A threonine on one helix of the target, a DUF1488 family protein from Lacisediminimonas, sits at the centre of this site, where side chains from separate helices of an 88-residue minibinder converge. All structures and binding outcomes here are computed, not measured.

Target sequence: MAIVRIATTEVQVGETVYLFNSAMDADRFQACAATVDVSHCEQAHPPFAKRAAMGSTAVNFTDEATPAEDGGVYFKAIVEGKPVRCQVSLDALETHFQTGEGMRPLDAYQLGRQRIHAVAEQMLRKRPGEQVLIRASDIGGV

Starting binder: GPPLTREEREKLIAIAERAVREAPVWMARFYEENGRAPTERDAAYYIYENYPEALIALNSPRLQRLATRIGLLLYRPLMRRFRRRVRR

Predicted complex (target, then binder):
Amino acid sequence: MAIVRIATTEVQVGETVYLFNSAMDADRFQACAATVDVSHCEQAHPPFAKRAAMGSTAVNFTDEATPAEDGGVYFKAIVEGKPVRCQVSLDALETHFQTGEGMRPLDAYQLGRQRIHAVAEQMLRKRPGEQVLIRASDIGGV
Amino acid sequence: GPPLTREEREKLIAIAERAVREAPVWMARFYEENGRAPTERDAAYYIYENYPEALIALNSPRLQRLATRIGLLLYRPLMRRFRRRVRR
Repeated sequence: MAIVRIATTEVQVGETVYLFNSAMDADRFQACAATVDVSHCEQAHPPFAKRAAMGSTAVNFTDEATPAEDGGVYFKAIVEGKPVRCQVSLDALETHFQTGEGMRPLDAYQLGRQRIHAVAEQMLRKRPGEQVLIRASDIGGV
Repeated sequence: GPPLTREEREKLIAIAERAVREAPVWMARFYEENGRAPTERDAAYYIYENYPEALIALNSPRLQRLATRIGLLLYRPLMRRFRRRVRR
């Protein structure tokens, strides 16, 4: 796991930030985490608090995809273990991912899956737990 | 990563030399106290317990990890030799 000293009394290990009352305690925890396992270090050099690192929100996407009422596609993210419904509009699919006439929205979704998930992930990191609607204007690369 | 400075390299060499020099004594003590040969995890704890000021003085998680990895690499053949001796 990566270790980063982000402040005088704060040490990040992986996706967790550990908070200490003094620089000396943070120094000791940092050296411990670099040498042995973090769980031992939490016991030997207890932080007074822990928090998730900024931008460390766990976002994963399932394989589920179903047609939406507007002709777009619903898909699902798991954000910090909780399901969040996401939607890409028909307009977004037609604008950015349809390569031929008659392509079904689900086929366009599957073709653009990586880009659609990247946009959804960015939106979910800004507003965790809010449902996502991706419109044509939300996809970069004009 | 960036190349090591001369000072950083010298600090790492000094820690490694001390760790190798002290290895036979602490492994024998470990065996006497615990009834088993030390593992790499036990060696990592030994490094942490016995060189904390040297590790802290490196002032970088990257260098602290590097120092630990070097120490474990040097300890591996010594622990293997020690294990063969105590099995007899």

That threonine is target Thr35, and the binder meets it with Ile47 and Tyr48 from helix 2 and Thr68 from helix 4. To one side, binder Arg41 forms a salt bridge with target Asp37. To the other, binder Ile56, Pro61, Gln64 and Arg65 cover the earlier turns of the same target helix and the target's N-terminus. Each trial modifies the working design, meaning the best binder so far.

## Trial 1: Q64V

With Q64V, the binder is predicted to bind more weakly. Gln64, on helix 4, hydrogen-bonds to target Gln30 and rests against Ala31. Valine is shorter and has no polar group to make that bond, a plausible cause, though the variant cannot be placed reliably on the target. Gln64 stays.

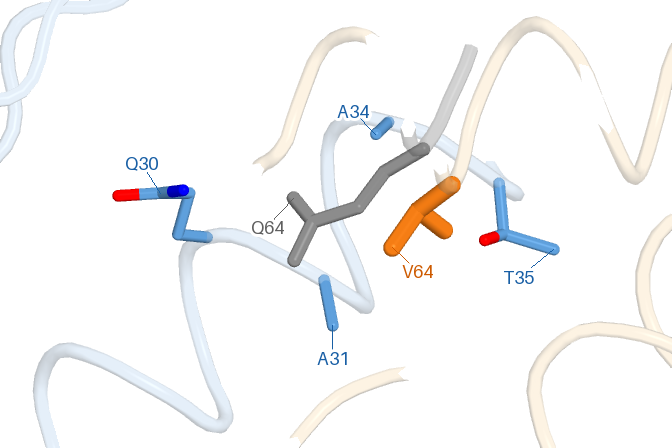
Q64V laid onto the earlier pose near target Gln30 and Ala31, with the old side chain gray, the new one orange and target residues blue. Throughout, dashed lines are the polar contacts of just the one model drawn; the text counts only contacts that most of the models share.

## Trial 2: S60F

S60F is also predicted to bind more weakly and is dropped. Ser60 lies in the loop before helix 4 and only grazes target Gln30. A phenyl ring may be too bulky for this turn, but the variant's pose is too uncertain to confirm that.

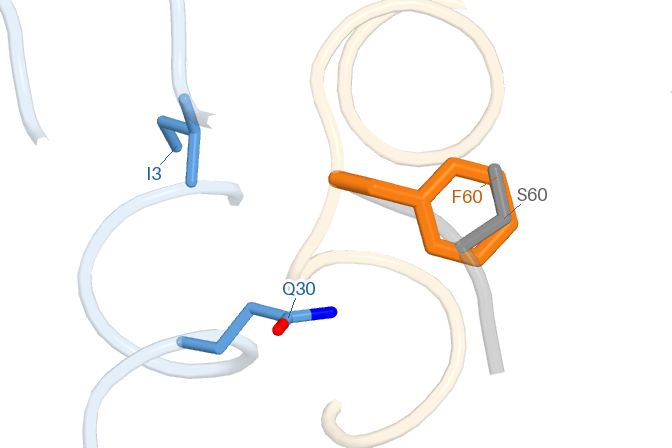
S60F overlaid on the earlier pose, beside target Ile3 and Gln30.

## Trial 3: N59D+T68V

The N59D+T68V variant is predicted to bind more weakly, so neither change is kept. Loop residue Asn59 has no stable contact, while Thr68 touches target Thr35 and hydrogen-bonds to it. Valine keeps threonine's shape but lacks its hydroxyl. That loss could matter, although without a dependable pose or a separate test, the new charge at position 59 could too.

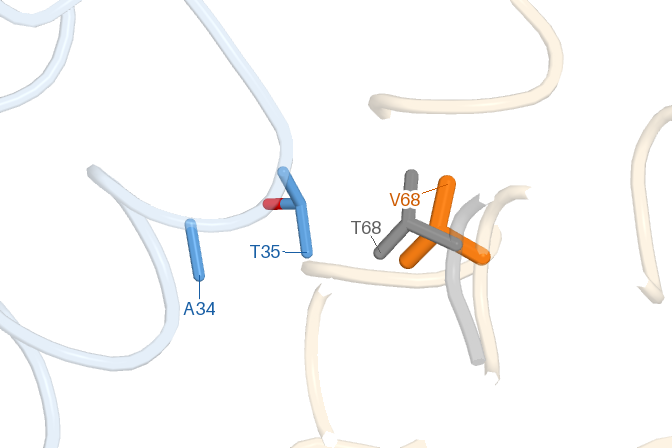
T68V beside target Ala34 and Thr35.

## Trial 4: L55T+Q64F

Combining L55T+Q64F gives a binder predicted to bind more weakly. Leu55, on helix 3, lightly brushes target Ala31 and Thr35, and phenylalanine at 64 cannot reproduce the hydrogen bond to target Gln30. No clear binding arrangement emerges, and either change could be responsible. Both are discarded.

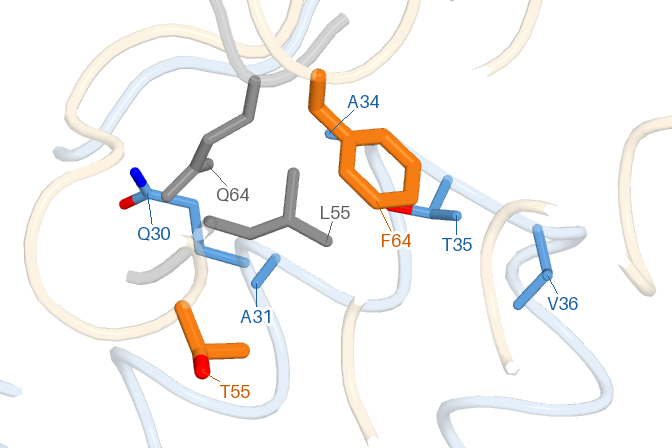
L55T+Q64F laid onto the earlier pose, with target Gln30, Ala31, Ala34 and Thr35.

## Trial 5: P61R+R65N

P61R+R65N is predicted to bind more weakly, leaving the working design unchanged. Both original residues lie against target Ile3; Pro61 also touches Gln30, and Arg65 reaches Ala34 and hydrogen-bonds to the Met1 backbone. Proline often suits the start of a helix, and asparagine lacks arginine's reach, so either change might unsettle this end of helix 4. The new contacts cannot be assigned with confidence.

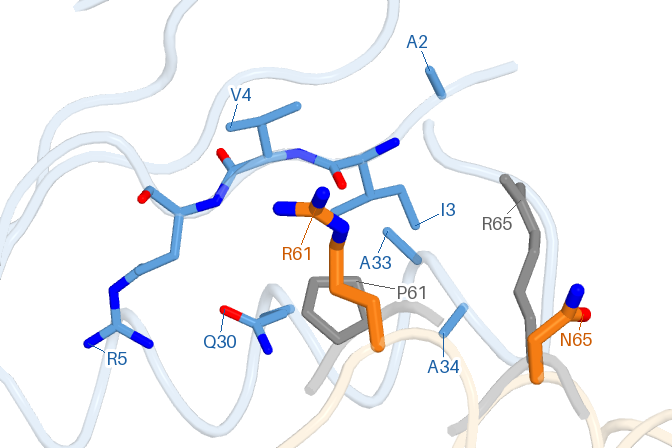
P61R+R65N superimposed on the earlier pose, near target Ala2, Ile3, Gln30 and Ala34.

## Trial 6: Y45R+L78D

With Y45R+L78D, the design is predicted to bind more weakly, and the pair is set aside. Tyr45, on helix 2, covers target Val36 and His40 and hydrogen-bonds to Asp37, whereas Leu78 on helix 4 has no lasting target contact. Arginine may suit the Val36 surface poorly, or aspartate may destabilize its helix. The variant has no reliable pose to help distinguish these possibilities.

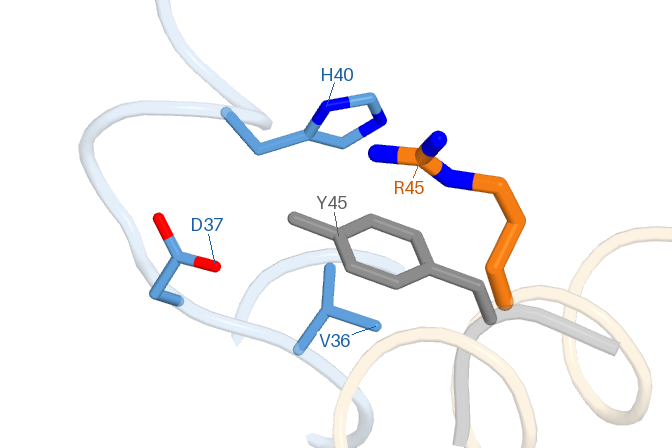
Y45R laid onto the earlier pose, with target Val36, Asp37 and His40.

## Trial 7: T39I+Y45I

T39I+Y45I is predicted to bind far more tightly and becomes the working design. Thr39, in the loop before helix 2, has no steady partner, but Ile39 reaches target Phe97 and Thr99. Ile45 keeps the contacts with target Val36 and His40 while giving up the hydrogen bond to Asp37.

Nearby, binder Ala44 now meets target Val36, Arg41 lies against target Arg115, and Tyr48 hydrogen-bonds to the backbone of target Arg28, while Arg65 leaves target Ala34. Added nonpolar contact and a closer fit of helix 2 are likely explanations, but neither change can be credited alone.

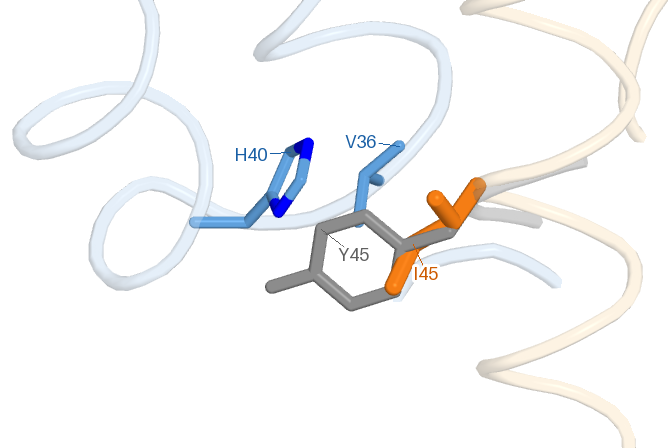
Y45I beside target Val36 and His40, with the old binder laid onto the new pose.

## Trial 8: L55T+S60T

Adding L55T+S60T yields a design predicted to bind far more weakly, so it is not kept. Thr55 settles against target Thr35, and Thr60 skims Gln30 much as serine does. Binder Tyr48 gains contact with target Val36, but Ile56 shifts from target Asp27 and Arg28 to Ala31, and Gln64 loses its hydrogen bond to target Gln30. The new contacts apparently do not make up for the disruption.

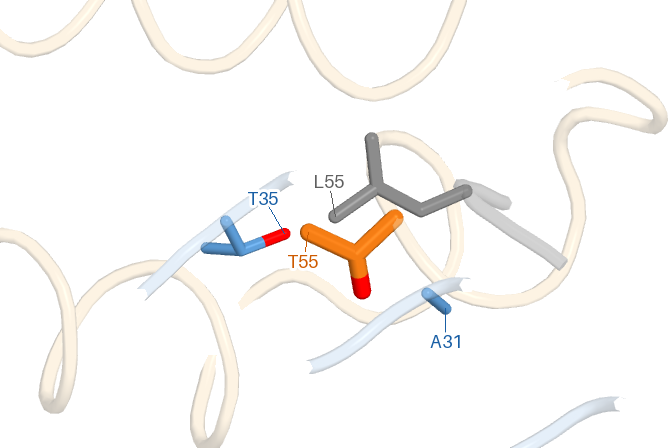
L55T next to target Ala31 and Thr35.

## Trial 9: E49D+S60G

E49D+S60G is likewise predicted to bind far more weakly and is rejected. Glu49 on helix 2 only just reaches target His40, and Ser60 is similarly marginal at target Gln30. Such light contacts do not explain so large a loss, and the variant's placement is uncertain. Aspartate's poorer helix propensity or glycine's flexibility might contribute.

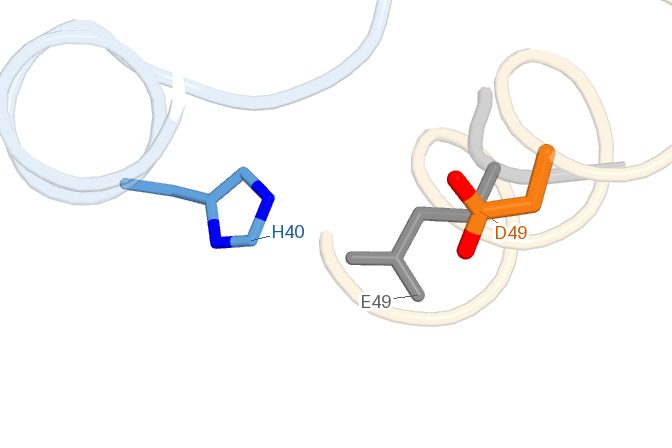
E49D overlaid on the earlier pose, near target His40.

## Trial 10: I13L

I13L leaves predicted binding about the same. Position 13 is on helix 1, and neither residue engages the target steadily. Exchanging similar hydrophobic side chains seems to be tolerated here, and the working design keeps Ile13.

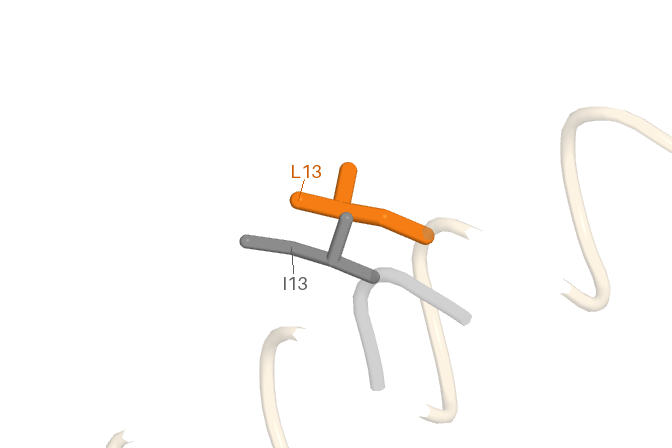
I13L, with no target residue close enough to draw.

## Trial 11: Y75L

With Y75L, the binder is predicted to bind more tightly, and the change is carried forward. Neither tyrosine nor leucine at this helix 4 position holds a target contact. Elsewhere, binder Glu49 gains a hydrogen bond to target His40, and Arg76 comes to rest on target Thr95. The benefit is probably indirect, perhaps because the smaller leucine lets the binder's helices settle differently.

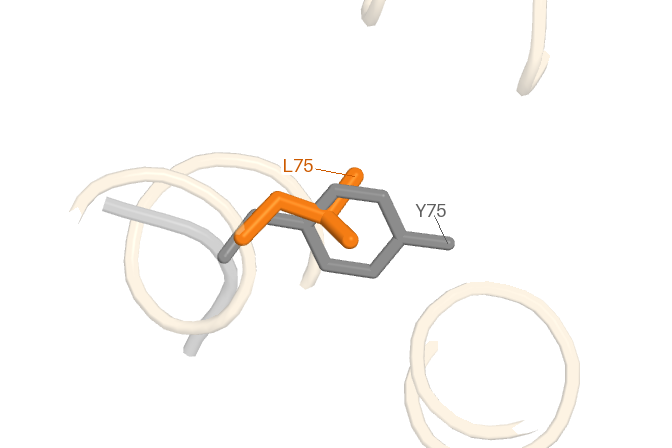
Y75L, with no target residue near enough to show.

## Trial 12: G1S+E40D

G1S+E40D is predicted to bind about as tightly as the working design and is not adopted. The binder's first residue has no stable contact in either form. Shortening Glu40 on helix 2 removes its contact with target His96, while Ile39 loses target Thr99 and Arg76 loses target Thr95. These particular contacts appear to contribute little.

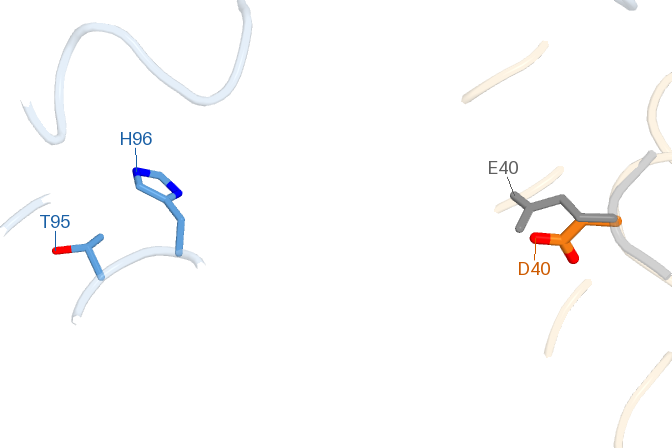
E40D near target Thr95 and His96.

## Trial 13: N34H

Predicted binding is essentially unchanged by N34H. Neither asparagine nor histidine at this helix 1 position makes a persistent target contact, which fits the neutral result. Asn34 remains.

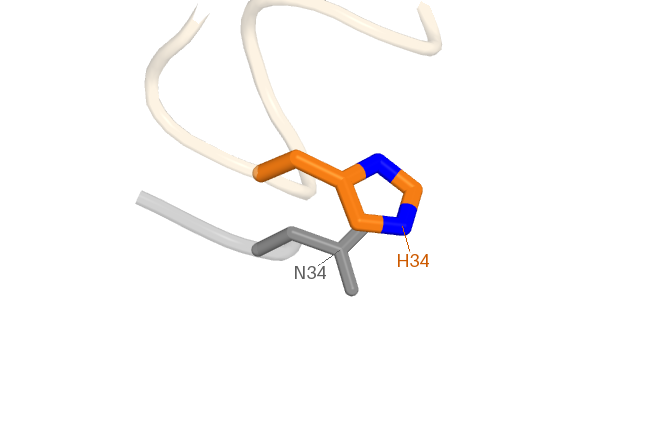
N34H, with no target residue within drawing range.

## Trial 14: E49S

The E49S variant is predicted to bind far more weakly, so Glu49 stays. Serine loses the hydrogen bond to target His40. Binder Ile47 also leaves target Thr35, and Gln64 no longer bonds to target Gln30. An unfavorable charge pairing between binder Arg41 and target Arg115 disappears, apparently without compensating. Glutamate's reach probably helps position helix 2, which would also fit the result with the shorter aspartate in trial 9.

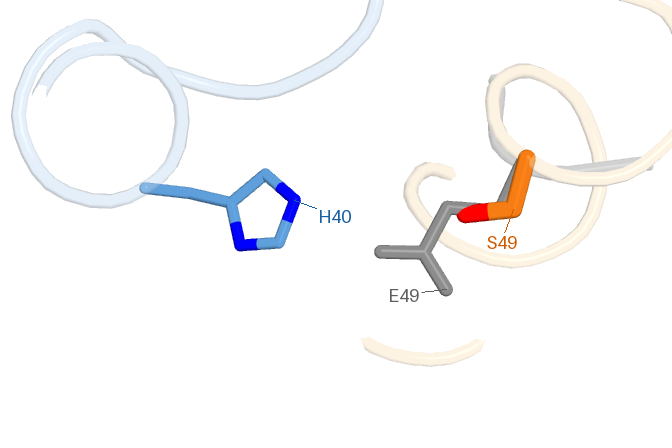
E49S beside target His40.

## Trial 15: E40D

On its own, E40D is predicted to bind about equally well, and the working design retains Glu40. The contacts with target His96 and Thr95 disappear again. Meanwhile, binder Arg36 and Ile39 pick up target Leu111, and the charges of Arg41 and target Arg115 are no longer close. Together with trial 12, this suggests that the His96 contact is dispensable.

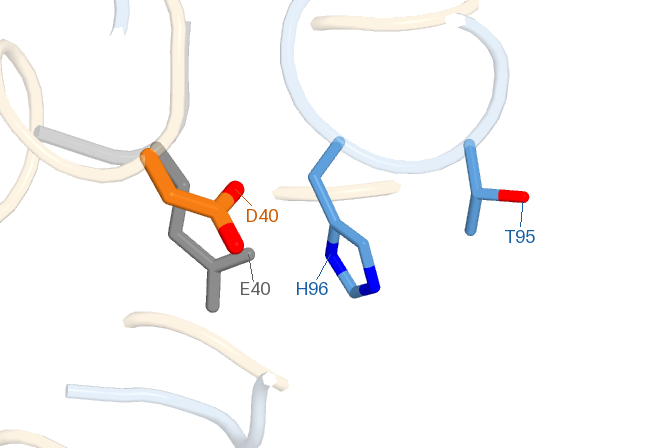
E40D with target Thr95 and His96.

## Trial 16: L55T

L55T alone is predicted to bind far more weakly and is discarded. Thr55 meets target Thr35 more fully than leucine does, and binder Tyr48 and Arg65 gain target Val36 and Ala34, respectively. However, helix 2 loses the contacts from Glu40 to target His96 and Ile47 to target Thr35, plus Glu49's hydrogen bond to target His40. Leucine may support the binder's own packing in a way that a small, polar, beta-branched residue cannot, which would fit trials 4 and 8 as well.

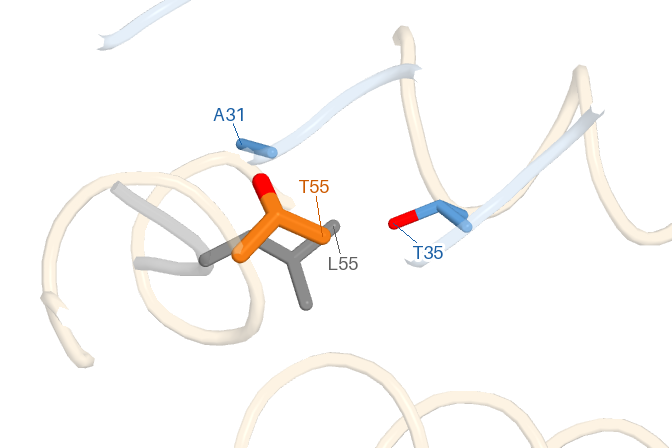
L55T beside target Ala31 and Thr35.

## What this target wants

The best design overall carries T39I+Y45I+Y75L and is predicted to bind far more tightly than the starting binder, with a confidently modelled interface.

Final sequence: GPPLTREEREKLIAIAERAVREAPVWMARFYEENGRAPIERDAAIYIYENYPEALIALNSPRLQRLATRIGLLLLRPLMRRFRRRVRR

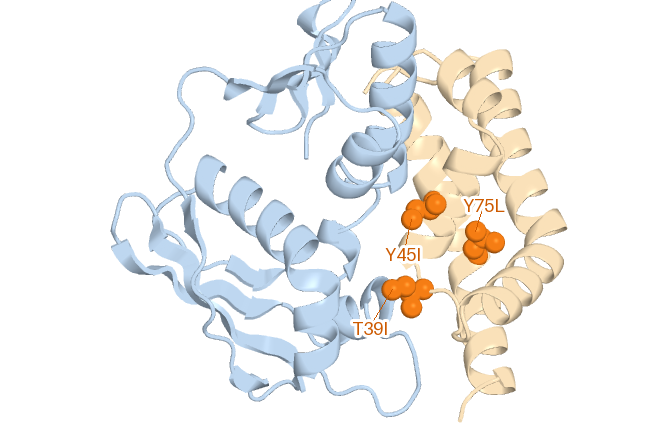
The final complex, with the target pale blue, the binder pale orange and side chains that differ from the start as orange spheres.

The predictions favor a binder that covers the target helix around Thr35 and Val36 with largely nonpolar side chains: Ala44, Ile45, Ile47 and Tyr48, the last also hydrogen-bonding to target His45. Isoleucines at 39 and 45 are favored as a pair, extending the interface to target Phe97. The roles of binder Ala44, Ile47, Tyr48 and Ile56, and of the Arg41 salt bridge, rest on modelled contacts alone, since none is varied.

Around that patch, the predictions favor polar side chains that reach their partners, most clearly Glu49 for target His40 and Gln64 for target Gln30. Support for keeping binder Pro61, Arg65 and Thr68 comes only from paired changes. Leucine is preferred at binder positions 55 and 75, despite little or no direct contact.

The changes to avoid are shortening Glu49, making Gln64 hydrophobic, putting threonine at 55 and replacing Ser60, especially with a bulky ring. Binder positions 1, 13, 34 and 40 tolerate the substitutions tried, with no predicted gain.